The target is a DUF6894 family protein from Rhizobium.

Target sequence: MPRYYFNIVSNAATVVDPDGTELATIEDARGEAVKDARALMSQAVLSGKDISGRKIHICDEQGPLLLVVAFSETIKMAD

Starting binder sequence: SKEEEERKLFYEMLMKFIAAVKLPEEKKEELRKELKKLSDSGFSHKEIGEKLVKKFKDDDVIFDLISNARVKFLEKINQ

All structures and binding effects described here are computed, and only experiments could confirm them.

## Variant 1: Met15Lys

Met15, in the binder's first helix, has no consistent contact with the target. Its substitution is predicted to be neutral. Lysine finds no partner either, and the starting sequence remains the working design.

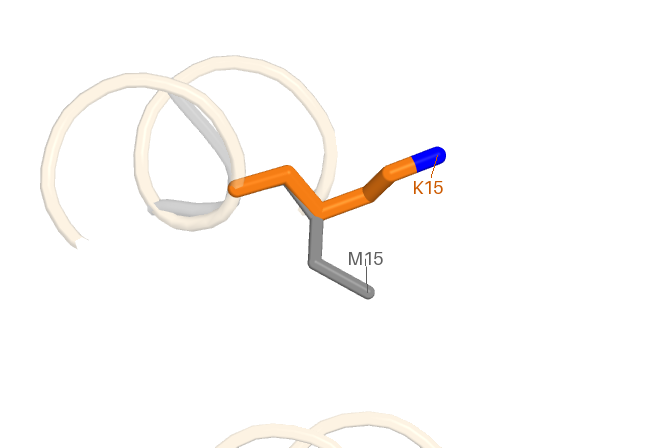
Met15Lys, with the old side chain gray and the new one orange; target residues, otherwise blue, are too distant to draw. Here and below, any dashes link polar atoms that lie close in one sampled model; the discussion ignores those that don't recur across predictions.

## Variant 2: Asp60Ala/Asn68Asp

In binder helix 4, Asp60 forms a salt bridge with target Lys49, and Asn68 rests against target Ile8. The pair is predicted to be strongly deleterious and is discarded. No reliable bound structure emerges. Losing the bridge or placing a charge beside a hydrophobic residue could be responsible.

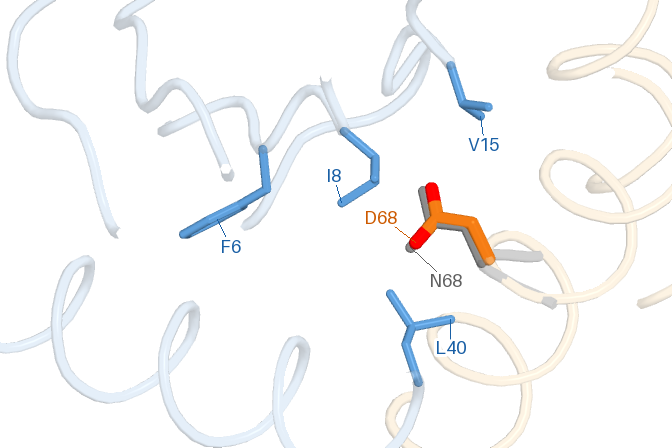
Asn68Asp near target Phe6, Ile8, Val15 and Leu40.

## Variant 3: Ser67Phe

Ser67, in helix 4, makes a backbone hydrogen bond to target Gln43. Phenylalanine is expected to hurt badly, so serine stays. The binder can no longer be placed with confidence, perhaps because the ring does not fit where the helix approaches the target.

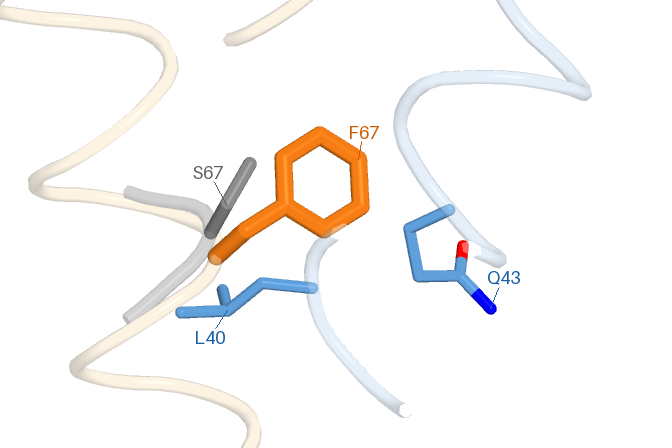
Ser67Phe beside target Leu40 and Gln43.

## Variant 4: Lys16Met/Phe17Leu/Phe63Leu

Lys16 and Phe17 in helix 1 touch target Pro18, and Lys16 pairs with target Asp19. Phe63 in helix 4 lies against target Ala44, Ser47 and Lys49. The combination is predicted to diminish binding greatly and is rejected. Its placement is uncertain, but removing a charge and two aromatic rings plausibly undermines both patches.

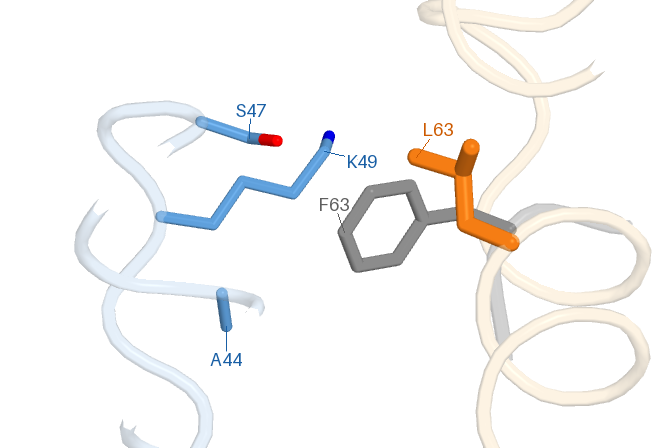
Phe63Leu superimposed on the earlier design's pose, with target Ala44, Ser47 and Lys49.

## Variant 5: Ile62Leu

Ile62, in helix 4, makes no lasting target contact. With leucine the modelled interaction gets stronger, and this becomes the working design. Leu62 also lacks a steady partner, but binder Arg70 gains a hydrogen bond to target Gln43. The effect may be indirect, through altered helix packing.

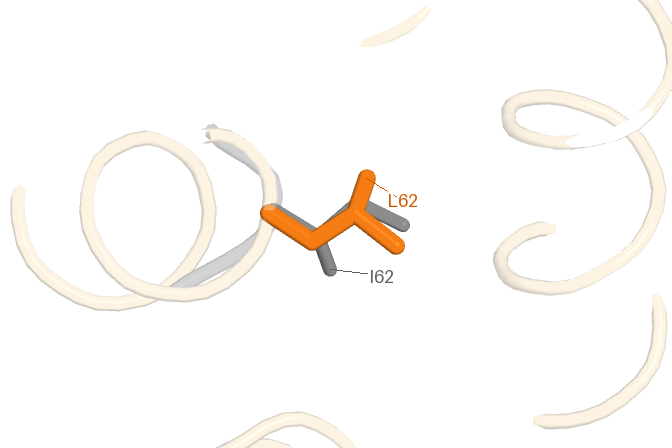
Ile62Leu, with no target residue near enough to show.

## Variant 6: Phe63Trp/Lys76Ile

Phe63 contacts target Ala44, Ser47 and Lys49, while Lys76, late in helix 4, pairs with target Asp19. The modelled interaction gets weaker, and neither substitution is kept. Trp63 trades target Ser47 for Gln43, Ile76 loses the salt bridge, and binder Arg70 loses its hydrogen bond. Either the extra bulk or the missing charge could matter.

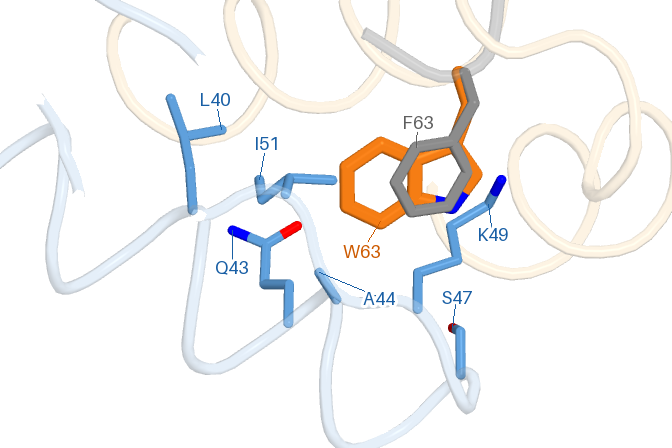
Phe63Trp among target Leu40, Gln43, Ala44, Ser47, Lys49 and Ile51.

## Variant 7: Lys57Arg/Ser67Gly/Glu75Lys

Binder loop residue Lys57 makes a backbone hydrogen bond to target Lys49. In helix 4, Ser67 now only grazes target Leu40 and Gln43, and Glu75 faces the like charges of target Glu32 and Asp36. The trio is predicted to boost binding and is carried forward.

Arg57 adds hydrogen bonds to the backbone of target Ser47 and Gly48, Gly67 makes a backbone hydrogen bond to target Gln43, and Lys75 bridges both acids. Turning repulsion into attraction is a likely contributor, although this variant cannot separate the three effects.

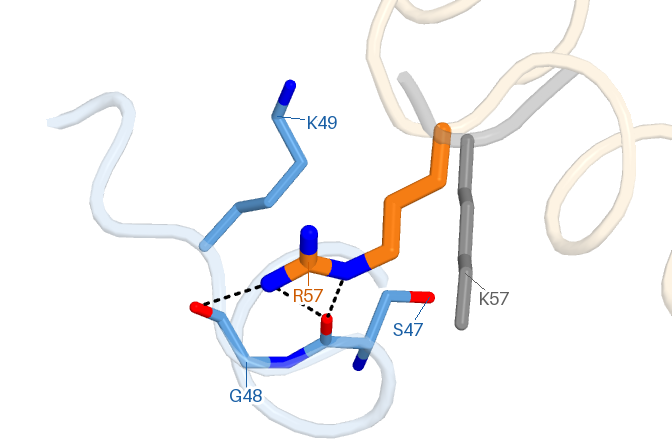
Lys57Arg beside target Ser47, Gly48 and Lys49.

## Variant 8: Val61Thr

Val61, in helix 4, touches target Ala12 and Ala13. Threonine is expected to make little difference and is not adopted. It retains only the Ala13 contact, its similar shape apparently sufficing.

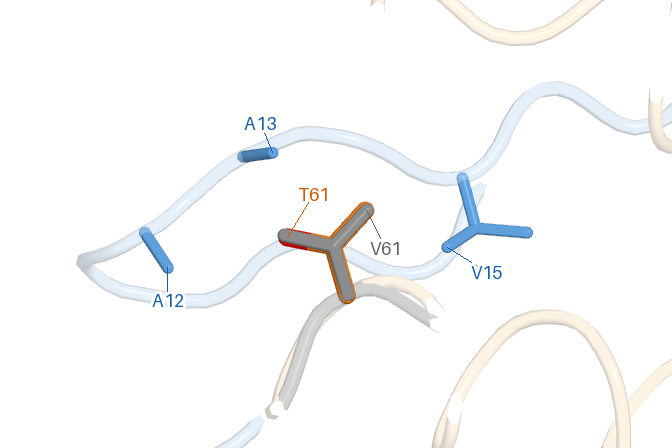
Val61Thr near target Ala12, Ala13 and Val15.

## Variant 9: Val53Leu

Val53, in helix 3, just brushes target Ser47. The substitution is predicted to be neutral, so valine stays. Leu53 reaches target Gln43, and binder Arg70 and Lys76 regain polar contacts. Why these additions bring no benefit is unclear.

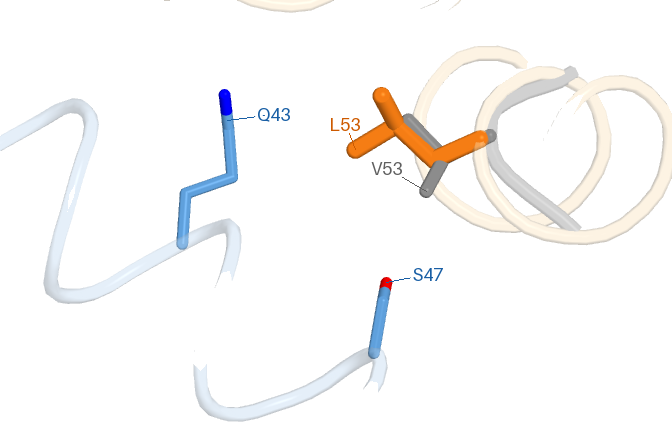
Val53Leu with target Gln43 and Ser47.

## Variant 10: Lys16Asp/Lys75Glu

Both lysines form salt bridges, Lys16 with target Asp19 and Lys75 with target Glu32 and Asp36. Reversing their charges is predicted to be deleterious, and the lysines are retained. Each new carboxylate faces acidic target residues, making repulsion the likely cause, though each position's share is unknown.

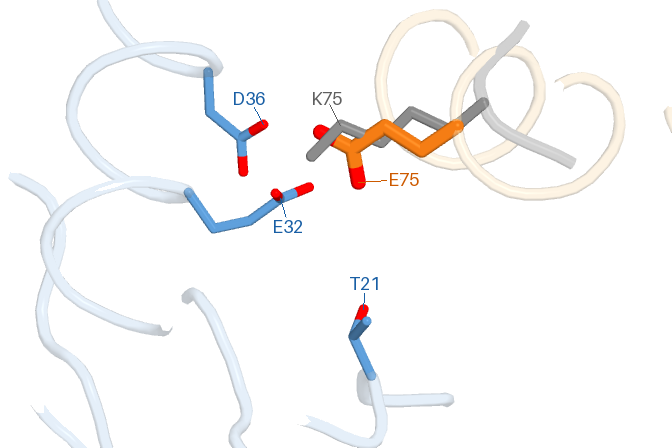
Lys75Glu near target Thr21, Glu32 and Asp36.

## Variant 11: Val21Asn

Val21, in a binder loop, has marginal contact with target Thr14. The modelled interaction hardly changes, and the working design stands. Asn21 meets target Val15 and Val16 and hydrogen-bonds to the latter's backbone, but binder Ala20 loses its contact there. Gains and losses may cancel.

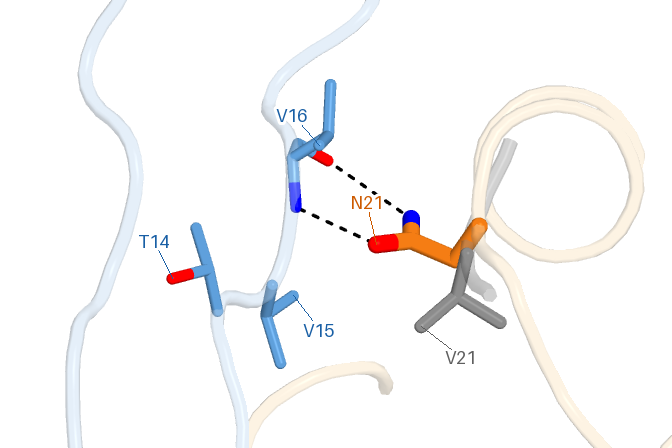
Val21Asn alongside target Thr14, Val15 and Val16.

## Variant 12: Arg57Lys/Asn68Phe/Arg70Tyr

Arg57 engages the target loop from Ser47 to Lys49, Asn68 touches target Ile8, and Arg70 in helix 4 skims target Gln43. The set is predicted to be neutral and is not kept. Phe68 spreads across target Phe6, Ile8, Asp17 and Leu40, Lys57 keeps only its backbone bond, and Tyr70 remains peripheral. The other substitutions might offset a packing gain from Phe68.

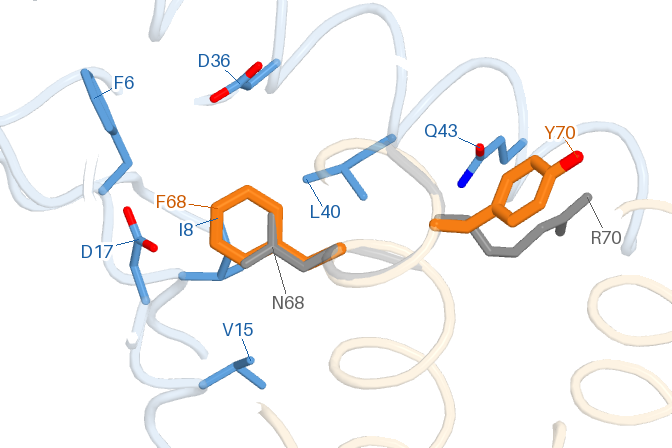
Asn68Phe/Arg70Tyr with target Phe6, Ile8, Val15, Asp17, Asp36, Leu40 and Gln43.

## Variant 13: Lys16Arg/Asn68Phe

Lys16 contacts target Pro18 and Asp19, while Asn68 meets only target Ile8. This pair is predicted to be beneficial and enters the working design. Arg16 preserves the salt bridge, Phe68 again covers target Phe6, Ile8, Asp17 and Leu40, and binder Phe17 gains contact with target Val15. Burying this largely hydrophobic patch under a ring probably helps, but neither substitution is tested alone.

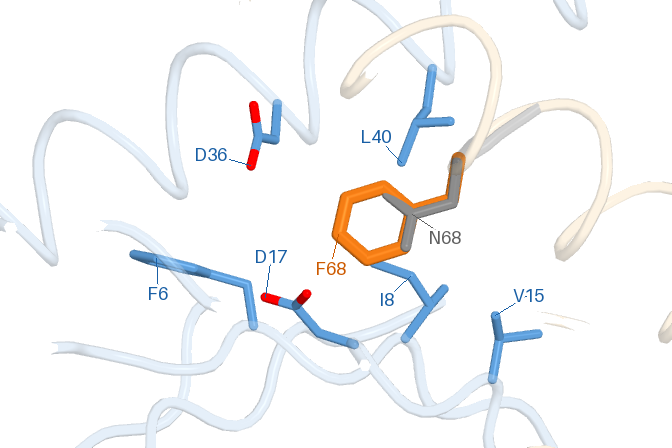
Asn68Phe among target Phe6, Ile8, Val15, Asp17, Asp36 and Leu40.

## Variant 14: Phe17Tyr/Phe63Leu/Leu65Phe

Phe17 rests on target Val15 and Pro18, Phe63 on target Ala44, Ser47 and Lys49, and Leu65 in helix 4 on target Val15. The modelled interaction gets much weaker, and the variant is dropped.

Tyr17 leaves Val15 and hydrogen-bonds to target Asp19, Leu63 holds only Lys49, and Phe65 gains no new partner. Binder Arg16, Ala20 and Arg57 also lose contacts, suggesting a disturbed fit that one new hydrogen bond cannot repay.

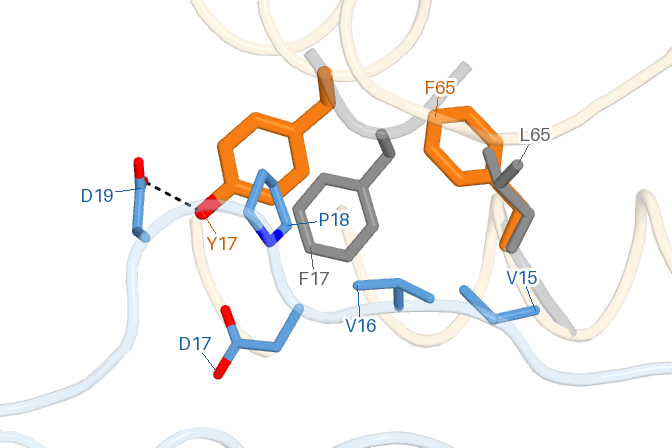
Phe17Tyr/Leu65Phe along target Val15 through Asp19.

## Variant 15: Val61Leu

Val61 still sits against target Ala12 and Ala13. Leucine is expected neither to help nor to hurt, so valine remains. Like threonine, it keeps just the Ala13 contact, suggesting a tolerant position.

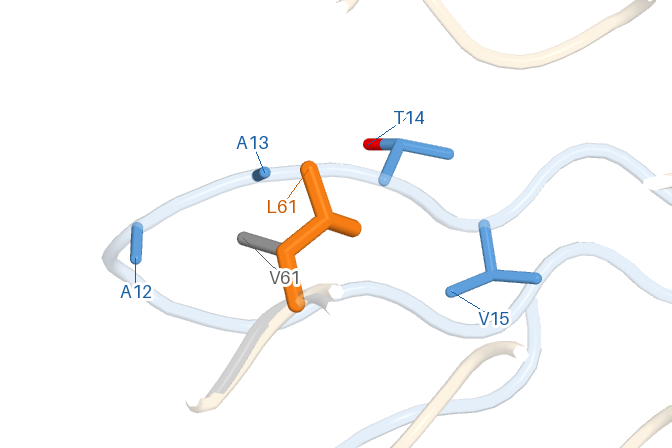
Val61Leu beside target Ala12, Ala13, Thr14 and Val15.

## Variant 16: Phe63Tyr/Lys72Arg

Phe63 covers target Ala44, Ser47 and Lys49. Lys72, in helix 4, pairs with target Asp17 and hydrogen-bonds to target Thr21 and the Gly20 backbone. The substitutions are predicted to diminish binding and are rejected.

Tyr63 keeps the same neighbors, whereas Arg72 abandons Asp17 and Gly20 for target Phe6, Glu32 and Asp36. The cost may come from burying a hydroxyl or from redirecting a charge toward acids that binder Lys75 already serves.

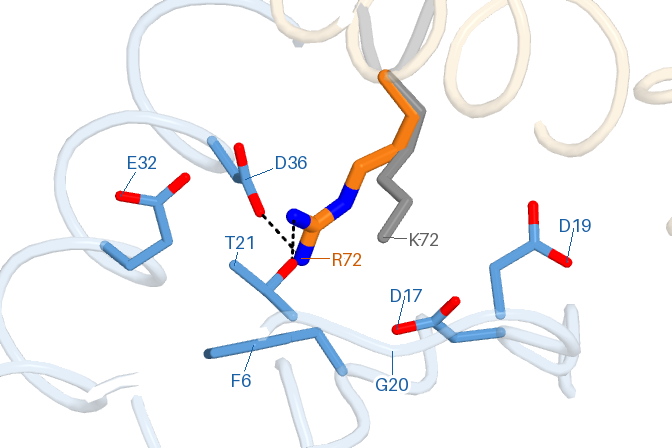
Lys72Arg with target Phe6, Asp17, Asp19, Gly20, Thr21, Glu32 and Asp36.

## Variant 17: Arg57Ile

Arg57 hydrogen-bonds to target Ser47, Gly48 and Lys49. Its replacement is predicted to be neutral and is not carried forward. Ile57 leans on Ser47 and keeps the backbone bond to Lys49, while binder Asp60 gains a salt bridge to target Arg54. The arginine side chain's bonds thus appear replaceable.

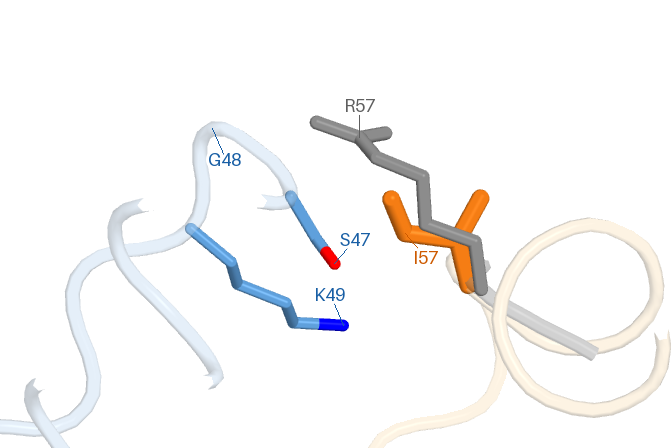
Arg57Ile next to target Ser47, Gly48 and Lys49.

## What the predictions favor

Variant 13 is the best design overall and is predicted to bind far better than the start. It carries Lys16Arg/Lys57Arg/Ile62Leu/Ser67Gly/Asn68Phe/Glu75Lys.

Final binder sequence: SKEEEERKLFYEMLMRFIAAVKLPEEKKEELRKELKKLSDSGFSHKEIGEKLVKKFRDDDVLFDLIGFARVKFLKKINQ

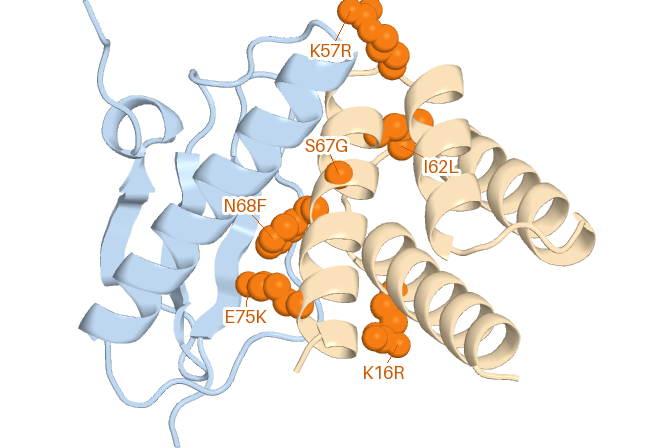
The final complex, with the target pale blue, the binder pale orange and substituted side chains as orange spheres.

The predictions favor an interface carried by binder helix 4, with phenylalanine at 63 against target Ala44, Ser47 and Lys49, and at 68 over target Phe6, Ile8 and Leu40. Between them, position 67 appears to need a small residue, and leucine at 62 seems to help indirectly. Binder Phe17, Ala20, Leu65 and Val71 supply further nonpolar contact.

Complementary charges are also favored: positive side chains at binder positions 16, 72 and 75 face target Asp19, Asp17 and the Glu32 and Asp36 pair, respectively, while binder Asp60 and Asp64 meet target Lys49 and Arg54. Binder positions 15, 21, 53, 57 and 61 tolerate the substitutions tried.

The models argue against bulk at 67, acids at 16, 68 or 75, and replacing Phe17 or Phe63. Only the first of these warnings rests on an isolated substitution; the others are inferred from combinations.